# Side-chain substitutions in a minibinder against a putative HD phosphohydrolase

The target is a putative HD phosphohydrolase family protein.

Target sequence: MRQMLAALATRGVLTPALALAVWGHDLVYDPRAADNEARSAEVFGAWLAAQGADPALREQVTALILATRHTDPPHTCEEALLVDADLSILGASTSAFDAYDRAIRQEYAHVPWPLYREGRRRVLEGFLERGILYHTPEFALLDVPARLNLRRALQKLH

Starting binder sequence: MRRRRRERREKFMTILIKYILKAYSSGSSSSSSSSRSLAKDFYEELRSSGVHEFFTPEELEELLRMLLALASGEFSEDDEEFLESL

A model of the two together, with the target as the first chain:
């Protein structure tokens, strides 16, 4: 949460819609569910409506939350910024990335190591296989640090 | 499921959304002193509701920095002094 807001703010691109989407995108989270983002958008959309947010803003925030599924290329500049901010932890300092990587293992502590290792390997390799990891110029400098972090994490899985 | 944790999260989110929307409607016409007034009101509402107790001082500062950035777009030495005064 905090990393995404800082990433957008320090790059001078944080907007009310992006801030709302960051706070709403991870509202409903079950690591076993496939619809977390849709459920988050639904709950958070109801909260926005209750606070009097106009329909255009609510639609904008809903679309931004759904973009964090990473299933389709982003359709707008704001979607691309949010998607890049969501992955900005990959390009963080070595210590911040390693702490993030340890937290992922702890979230999946119930999964036996061989299964975790194989699943995590596929995710990390998936990122490295992308021709484009970050969509926006604002986040482009994270590409090299992110790929170094990803390769280091893969080595720890061998 | 802990009903108290859910109620605290919902209270926080209600206050947070309210103040982000206030920053949104103030838009580009906001002054730096206007932005600090908005941030002070947000902090006082968190405090009076008791929600502030569920955050570290660092977390509260980050929330206020976010709101100041949304309201004005710039961050000054005066904003740092304001945050330290809280």
């Amino acid at each position: 949460m905090r990393q995404m807001l800082a990433a957008l703010a320090t790059r001078g691109v944080l907007t009310p819609a992006l801030a709302l989407a960051v706070w709403g995108h991870d509202l409903v989270y079950d690591p076993r569910a496939a619809d977390n983002e849709a459920r988050s958008a639904e709950v958070f959309g109801a909260w926005l409506a209750a606070q009097g947010a106009d329909p255009a803003l609510r639609e904008q925030v809903t679309a931004l939350i759904l973009a964090t599924r990473h299933t389709d290329p982003p359709h707008t500049c704001e979607e691309a910024l949010l998607v890049d901010a969501d992955l900005s932890i990959l390009g963080a300092s070595t210590s911040a990335f390693d702490a993030y990587d340890r937290a992922i293992r702890q979230e999946y502590a119930h999964v036996p190591w061989p299964l975790y290792r194989e699943g995590r390997r596929r995710v990390l390799e998936g990122f490295l296989e992308r021709g484009i990891l970050y969509h926006t110029p604002e986040f482009a400098l994270l590409d090299v640090p992110a790929r170094l972090n990803l390769r280091r994490a893969l080595q720890k899985l061998h | 499921m802990r009903r108290r944790r859910r109620e605290r999260r919902e209270k926080f989110m209600t206050i947070l959304i309210k103040y982000i929307l206030k920053a949104y409607s103030s838009g580009s016409s906001s002054s730096s002193s206007s932005s600090r007034s908005l941030a002070k009101d947000f902090y006082e509402e968190l405090r009076s509701s008791g929600v502030h107790e569920f955050f570290t001082p660092e977390e509260l500062e980050e929330l206020l920095r976010m709101l100041l950035a949304l309201a004005s777009g710039e961050f000054s030495e005066d904003d740092e002094e304001f945050l330290e005064s809280l």

Nothing here is measured; all structures and effects are computed predictions.

## The surface along target R2, W23 and P16

Given R9L/E59L/E62Q, predicted binding drops sharply from that of the starting design, which is the initial baseline. In that design, binder R9 lies against target L27, while on helix 4 binder E62 forms a salt bridge with target R2 and binder E59 grazes the same arginine. The mutant cannot be placed reliably on the target. Removing the negative charge facing R2 is a plausible cause, although its effect cannot be separated from that of R9L.

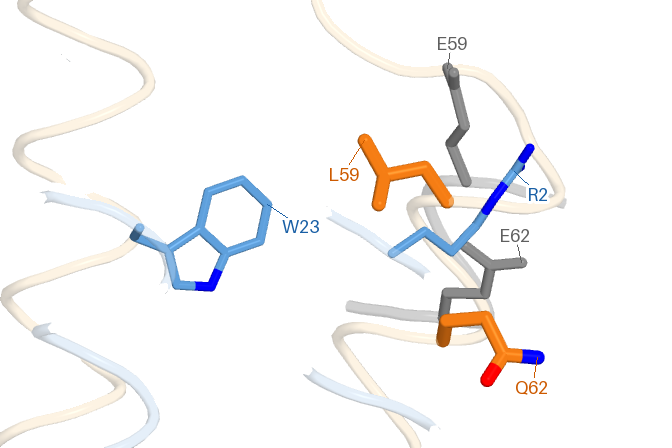
E59L and E62Q near target R2 and W23, with the mutant overlaid on the baseline pose and with old side chains gray, new ones orange and target residues blue. Throughout, dashed lines are the polar contacts of just the one model drawn; some don't hold up in repeat predictions, and the text doesn't count them.

For L16W/K18T, predicted binding is far lower. On helix 2 of the baseline, L16 rests against target W23 and K18 only brushes target Q51. The mutant has no dependable bound arrangement. A bulky indole may not fit where leucine meets the target tryptophan, though K18T could also contribute.

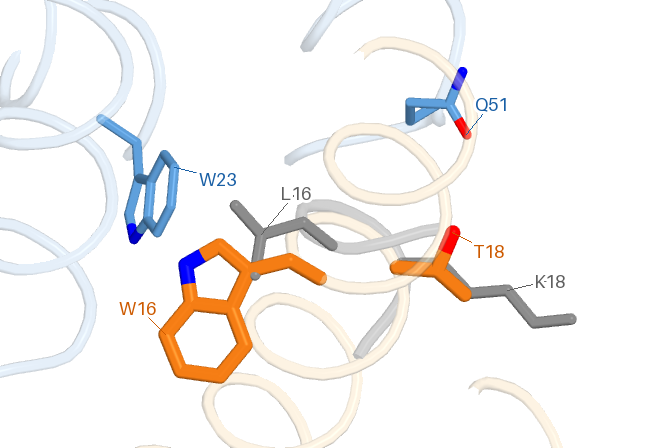
Binder L16W and K18T with target W23 and Q51.

S37R/L70D greatly weakens predicted affinity. Binder S37, on helix 3, has no lasting contact with the target, whereas binder L70, on helix 4, nestles against target L14, T15, P16 and A19. No convincing complex emerges for the mutant. The likelier culprit is L70D, since a carboxylate pressed onto this largely nonpolar patch would shed water with little compensation.

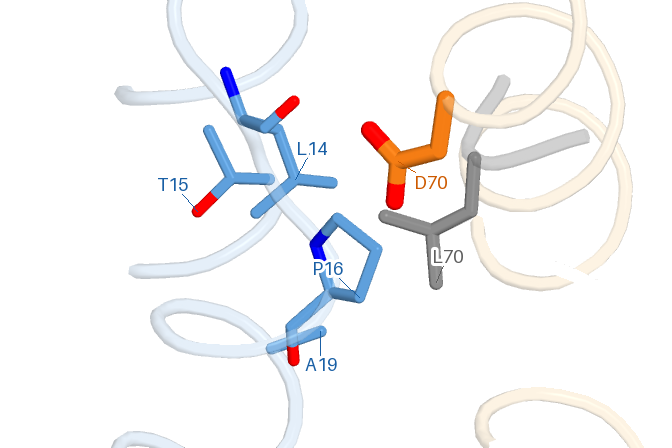
Binder L70D with target L14, T15, P16 and A19.

## The region around target Q51 and the binder's periphery

Owing to K18R/S25K, the modelled complex strengthens. Binder R18 skims target Q51 just as the lysine does, and position 25 has no persistent target contact with either side chain. Elsewhere, binder E59 gains a salt bridge to target R2. The benefit may therefore be indirect, and it cannot be assigned to either substitution. This mutant becomes the baseline.

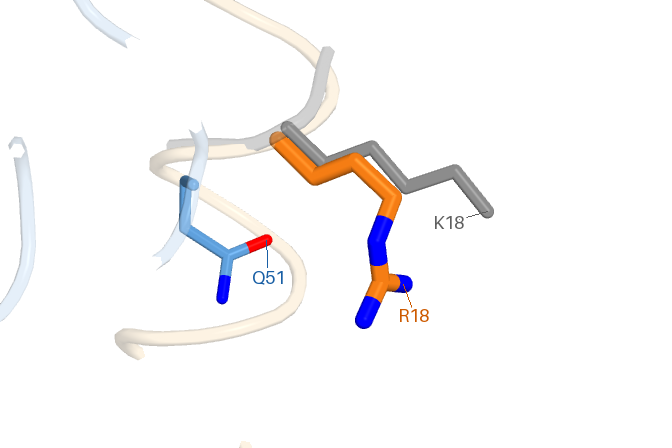
Binder K18R beside target Q51.

The predicted effect of E44D/L67M on binding is favorable. The substitutions shorten an acidic side chain on binder helix 3 and put a more flexible hydrophobic one on helix 4. Neither position engages the target consistently before or after, so the contacts do not explain the gain. Both substitutions join K18R/S25K in the baseline.

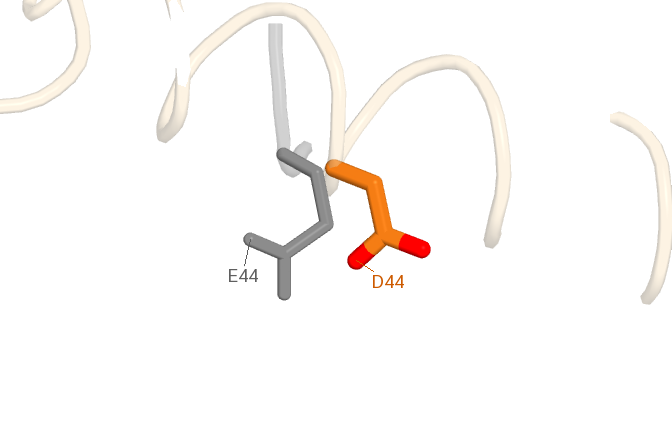
Binder E44D, with no target residue near enough to be drawn.

Given L16Q/I17K/R18Q, predicted binding falls steeply. In the baseline, binder I17 sits among target F44, W47, L48 and Q51, binder L16 meets target W23, and binder R18 lies at the fringe of Q51. The mutant finds no well-defined placement. An amide and a positive charge probably spoil the nonpolar face that helix 2 presents to these aromatic residues, although no substitution is tested alone. The baseline is kept.

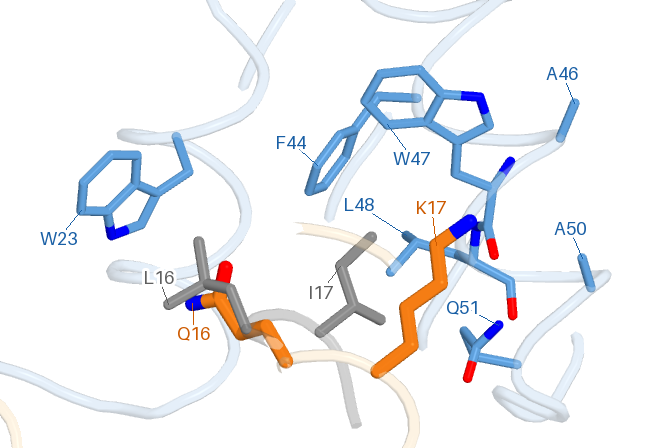
Binder I17K and L16Q, overlaid on the baseline pose, with target W23, F44, A46, W47, L48, A50 and Q51.

For S28A/S72N, computed binding is essentially steady. Binder position 28 lies in a loop and position 72 on helix 4, and neither keeps contact with the target in either design. Modest changes away from the interface appear to be tolerated here, but the pair is not adopted.

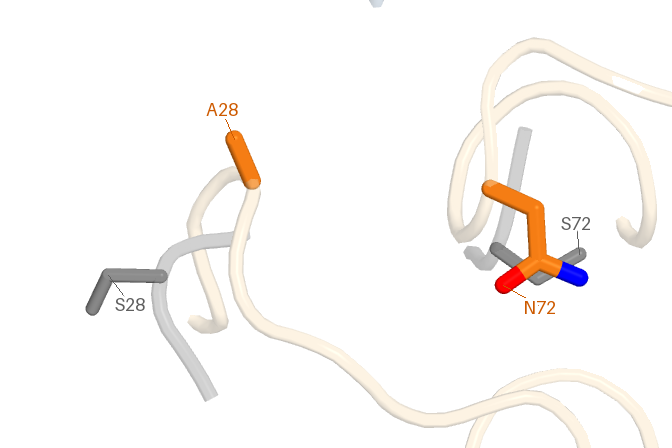
Binder S28A and S72N, with no target residue within drawing distance.

R18K/D44E/M67L weakens predicted affinity. It restores the starting residues at these positions, leaving only S25K. Binder position 18 still brushes target Q51, and positions 44 and 67 still lack stable target contacts, so the interface offers no clear explanation. The result supports keeping R18, D44 and M67 as a set, without showing which matters most.

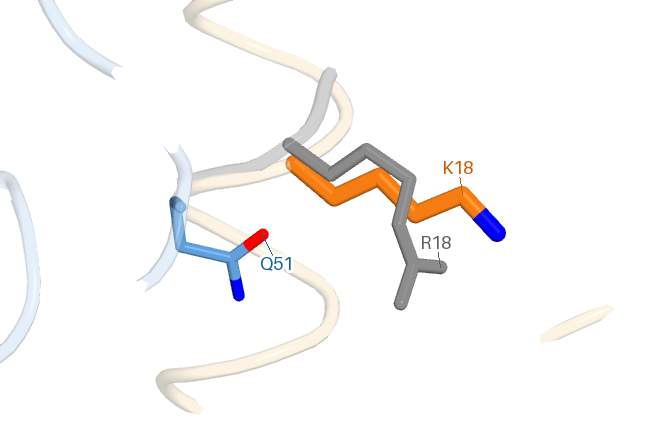
Binder R18K beside target Q51.

With R6M/T14D, the modelled complex stays about as strong as before. Binder T14 only grazes target Q51, whereas D14 makes a hydrogen bond to target W47 and a backbone hydrogen bond with Q51. Binder position 6, on helix 1, has no regular target partner in either form. Meanwhile, binder M13 loses its packing against target F44, and binder I17 against target L48, which may offset the new bonds. The baseline is unchanged.

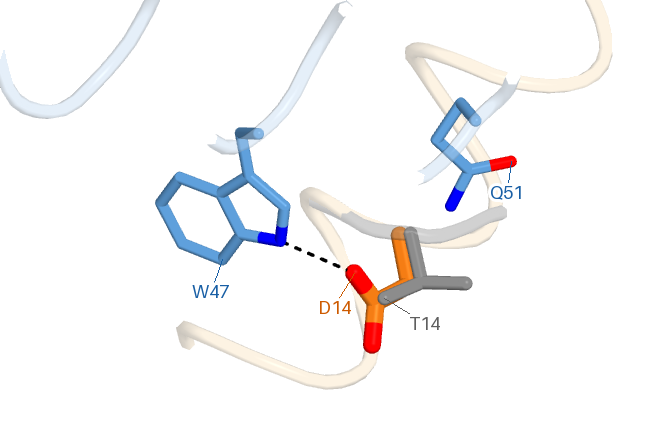
Binder T14D with target W47 and Q51.

The predicted effect of T14D/F54L on binding is roughly neutral. Binder D14 again replaces a glancing contact with hydrogen bonds, here to target W47 and Q51, along with a backbone bond to Q51. Binder I17 gains contact with target L20, while binder loop position 54 stays out of the interface. Added contacts thus do not guarantee a better prediction, and the mutant is set aside.

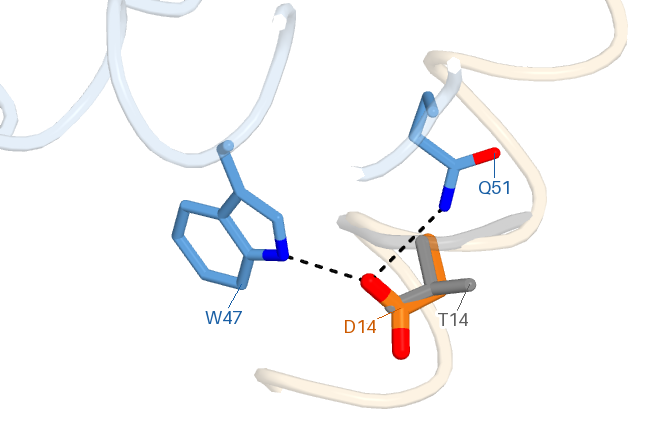
Binder T14D, from the T14D/F54L mutant, with target W47 and Q51.

## The nonpolar patches at target W23 and P16

Given L16F/Y24Q, predicted binding drops by a wide margin. Binder F16 still lies against target W23, but binder M66 loses its contact with that ring. Binder Y24 packs against target P16 and L57, whereas Q24 scarcely reaches L57. The phenylalanine may disturb the fit around W23, and the glutamine lacks tyrosine's broad aromatic face; either could account for the loss.

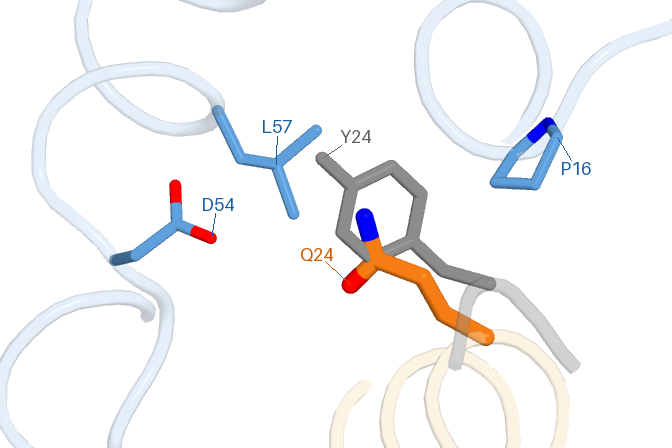
Binder Y24Q with target P16, D54 and L57.

For F12T/L16P, expected binding is much lower. Binder F12 leans on target W23, which the smaller T12 hardly reaches. Binder P16 keeps the leucine's contact with W23, but proline lacks the amide hydrogen used in helical hydrogen bonding and may distort helix 2. Consistent with a wider shift, binder I17, E62 and M66 lose packing against target L48, R2 and W23, respectively, although binder I20 gains contact with target A19.

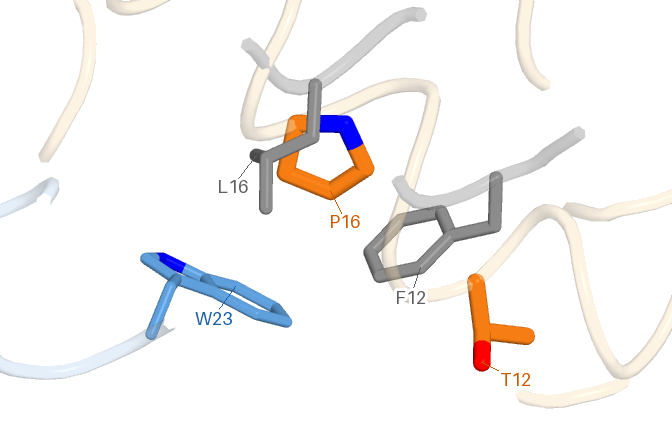
Binder L16P and F12T with target W23.

A23P/E59Q/M66A severely weakens predicted affinity. In the baseline, binder M66 spans target L5 and W23, while binder A23 and E59 lightly touch target P16 and R2, respectively. The mutant's position on the target is too uncertain for contacts to be read. Alanine probably leaves a gap where methionine fits, but a proline in helix 2 and the loss of a charge near R2 may also contribute.

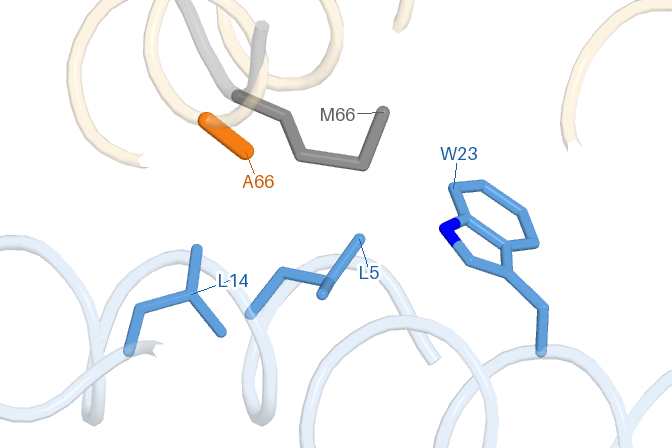
Binder M66A with target L5, L14 and W23.

Owing to A23D/Y24W, the modelled complex weakens. Binder W24 keeps the tyrosine's contacts with target P16 and L57 and also reaches target D54. Binder D23, like the alanine, only skims target P16. A charge beside this nonpolar patch, or a poorer fit of the larger ring, may outweigh the added contact. The baseline remains K18R/S25K/E44D/L67M.

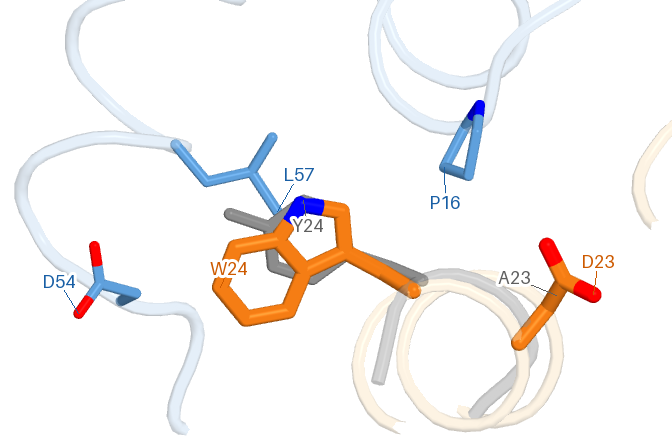
Binder Y24W and A23D with target P16, D54 and L57.

## The margins near target W47 and A9

The predicted effect of T14D/A69I on binding is favorable. Where threonine only brushes target Q51, binder D14 forms hydrogen bonds to target W47 and Q51, plus a backbone bond with Q51. A carboxylate is a natural acceptor for indole and amide NH groups. On helix 4, binder A69 grazes target A9 and L14, but I69 grazes only A9, and binder I17 loses its packing against target L48. Since T14D brings no clear gain alongside R6M or F54L, its hydrogen bonds cannot take sole credit, and A69I is never tested alone. The pair enters the baseline.

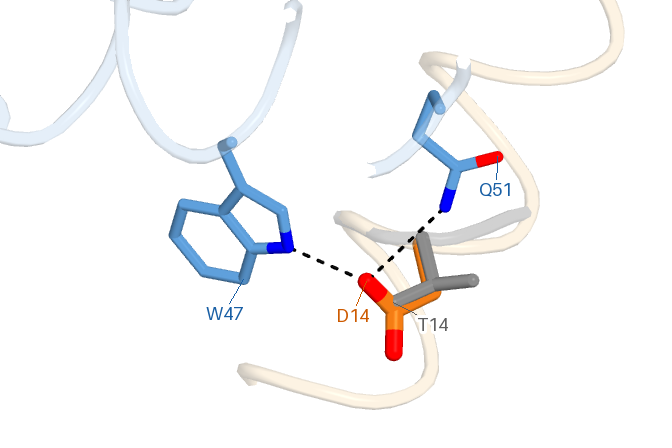
Binder T14D, from the T14D/A69I mutant, with target W47 and Q51.

Given E10P/S30L/D78E, predicted binding rises. Binder E10 lies against target W47, which P10 only just reaches, while binder positions 30, in a loop, and 78, on helix 5, have no sustained target contact before or after. Binder R8, however, gains a salt bridge to target D26. Position 10 begins helix 2, where proline is accommodated more easily than within a helix, and it might orient the preceding loop that carries R8. The individual effects are unresolved, and the whole set is carried forward.

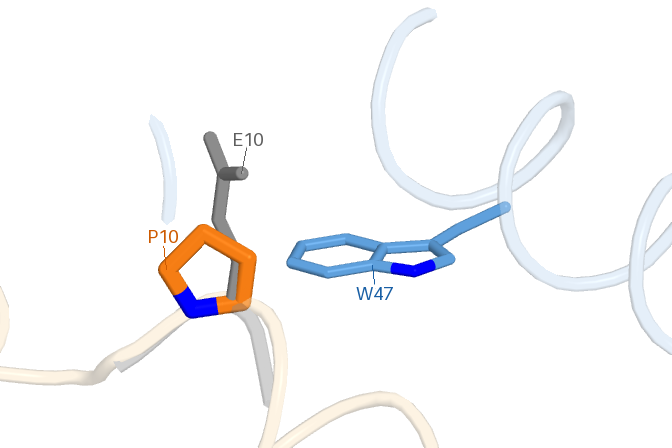
Binder E10P beside target W47.

## The interface as a whole

The best design carries E10P/T14D/K18R/S25K/S30L/E44D/L67M/A69I/D78E. It is predicted to bind far better than the starting design, and its interface is modelled with confidence.

Final binder sequence: MRRRRRERRPKFMDILIRYILKAYKSGSSLSSSSSRSLAKDFYDELRSSGVHEFFTPEELEELLRMMLILASGEFSEEDEEFLESL

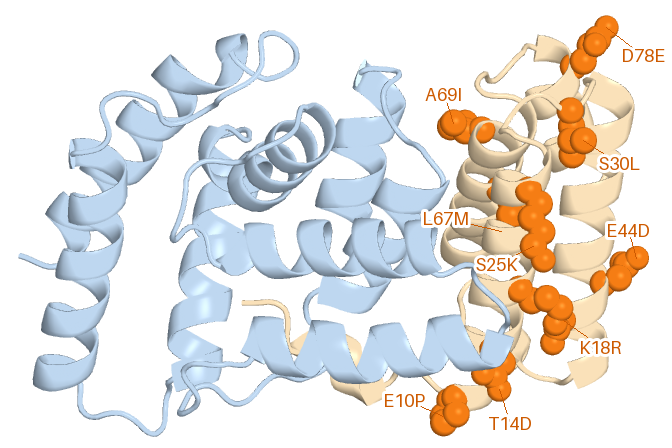
The whole final complex, with the target pale blue, the binder pale orange and the side chains that differ from the start shown as orange spheres.

The predictions favor a hydrophobic face built from binder helices 2 and 4. Binder F12, M13, L16, L63 and M66 surround target W23, and binder I17 fits among target L20, F44, W47 and Q51. Binder I20, Y24 and L70 cover the patch around target P16, with binder L21 extending the face to target Q51 and A53. The preferred pattern keeps aromatic rings at 12 and 24 and aliphatic or methionine side chains at the other positions. Shape seems to matter as well as polarity: every mutant that replaces binder L16, whether with an aromatic residue, glutamine or proline, fares far worse, though each carries other substitutions.

Around this face, the predictions favor complementary polar groups: an acid at binder 62 for target R2, a base at binder 8 for target D26 and, in combination with I69, an aspartate at binder 14 for target W47 and Q51. In the final model, binder M1 also rests on target E107 and Y108, and binder R3 pairs with E107 and hydrogen-bonds to the backbone of target A103. Binder R18, D44 and M67 are worth retaining together, despite having little or no direct contact.

The predictions argue against placing charged or polar residues on the hydrophobic face, shrinking F12 or M66, putting proline within helix 2 beyond its start, and removing the acids that face target R2. These cautions all come from combined substitutions. The predicted gains consistently leave the central hydrophobic residues in place and alter the rim or positions beyond it.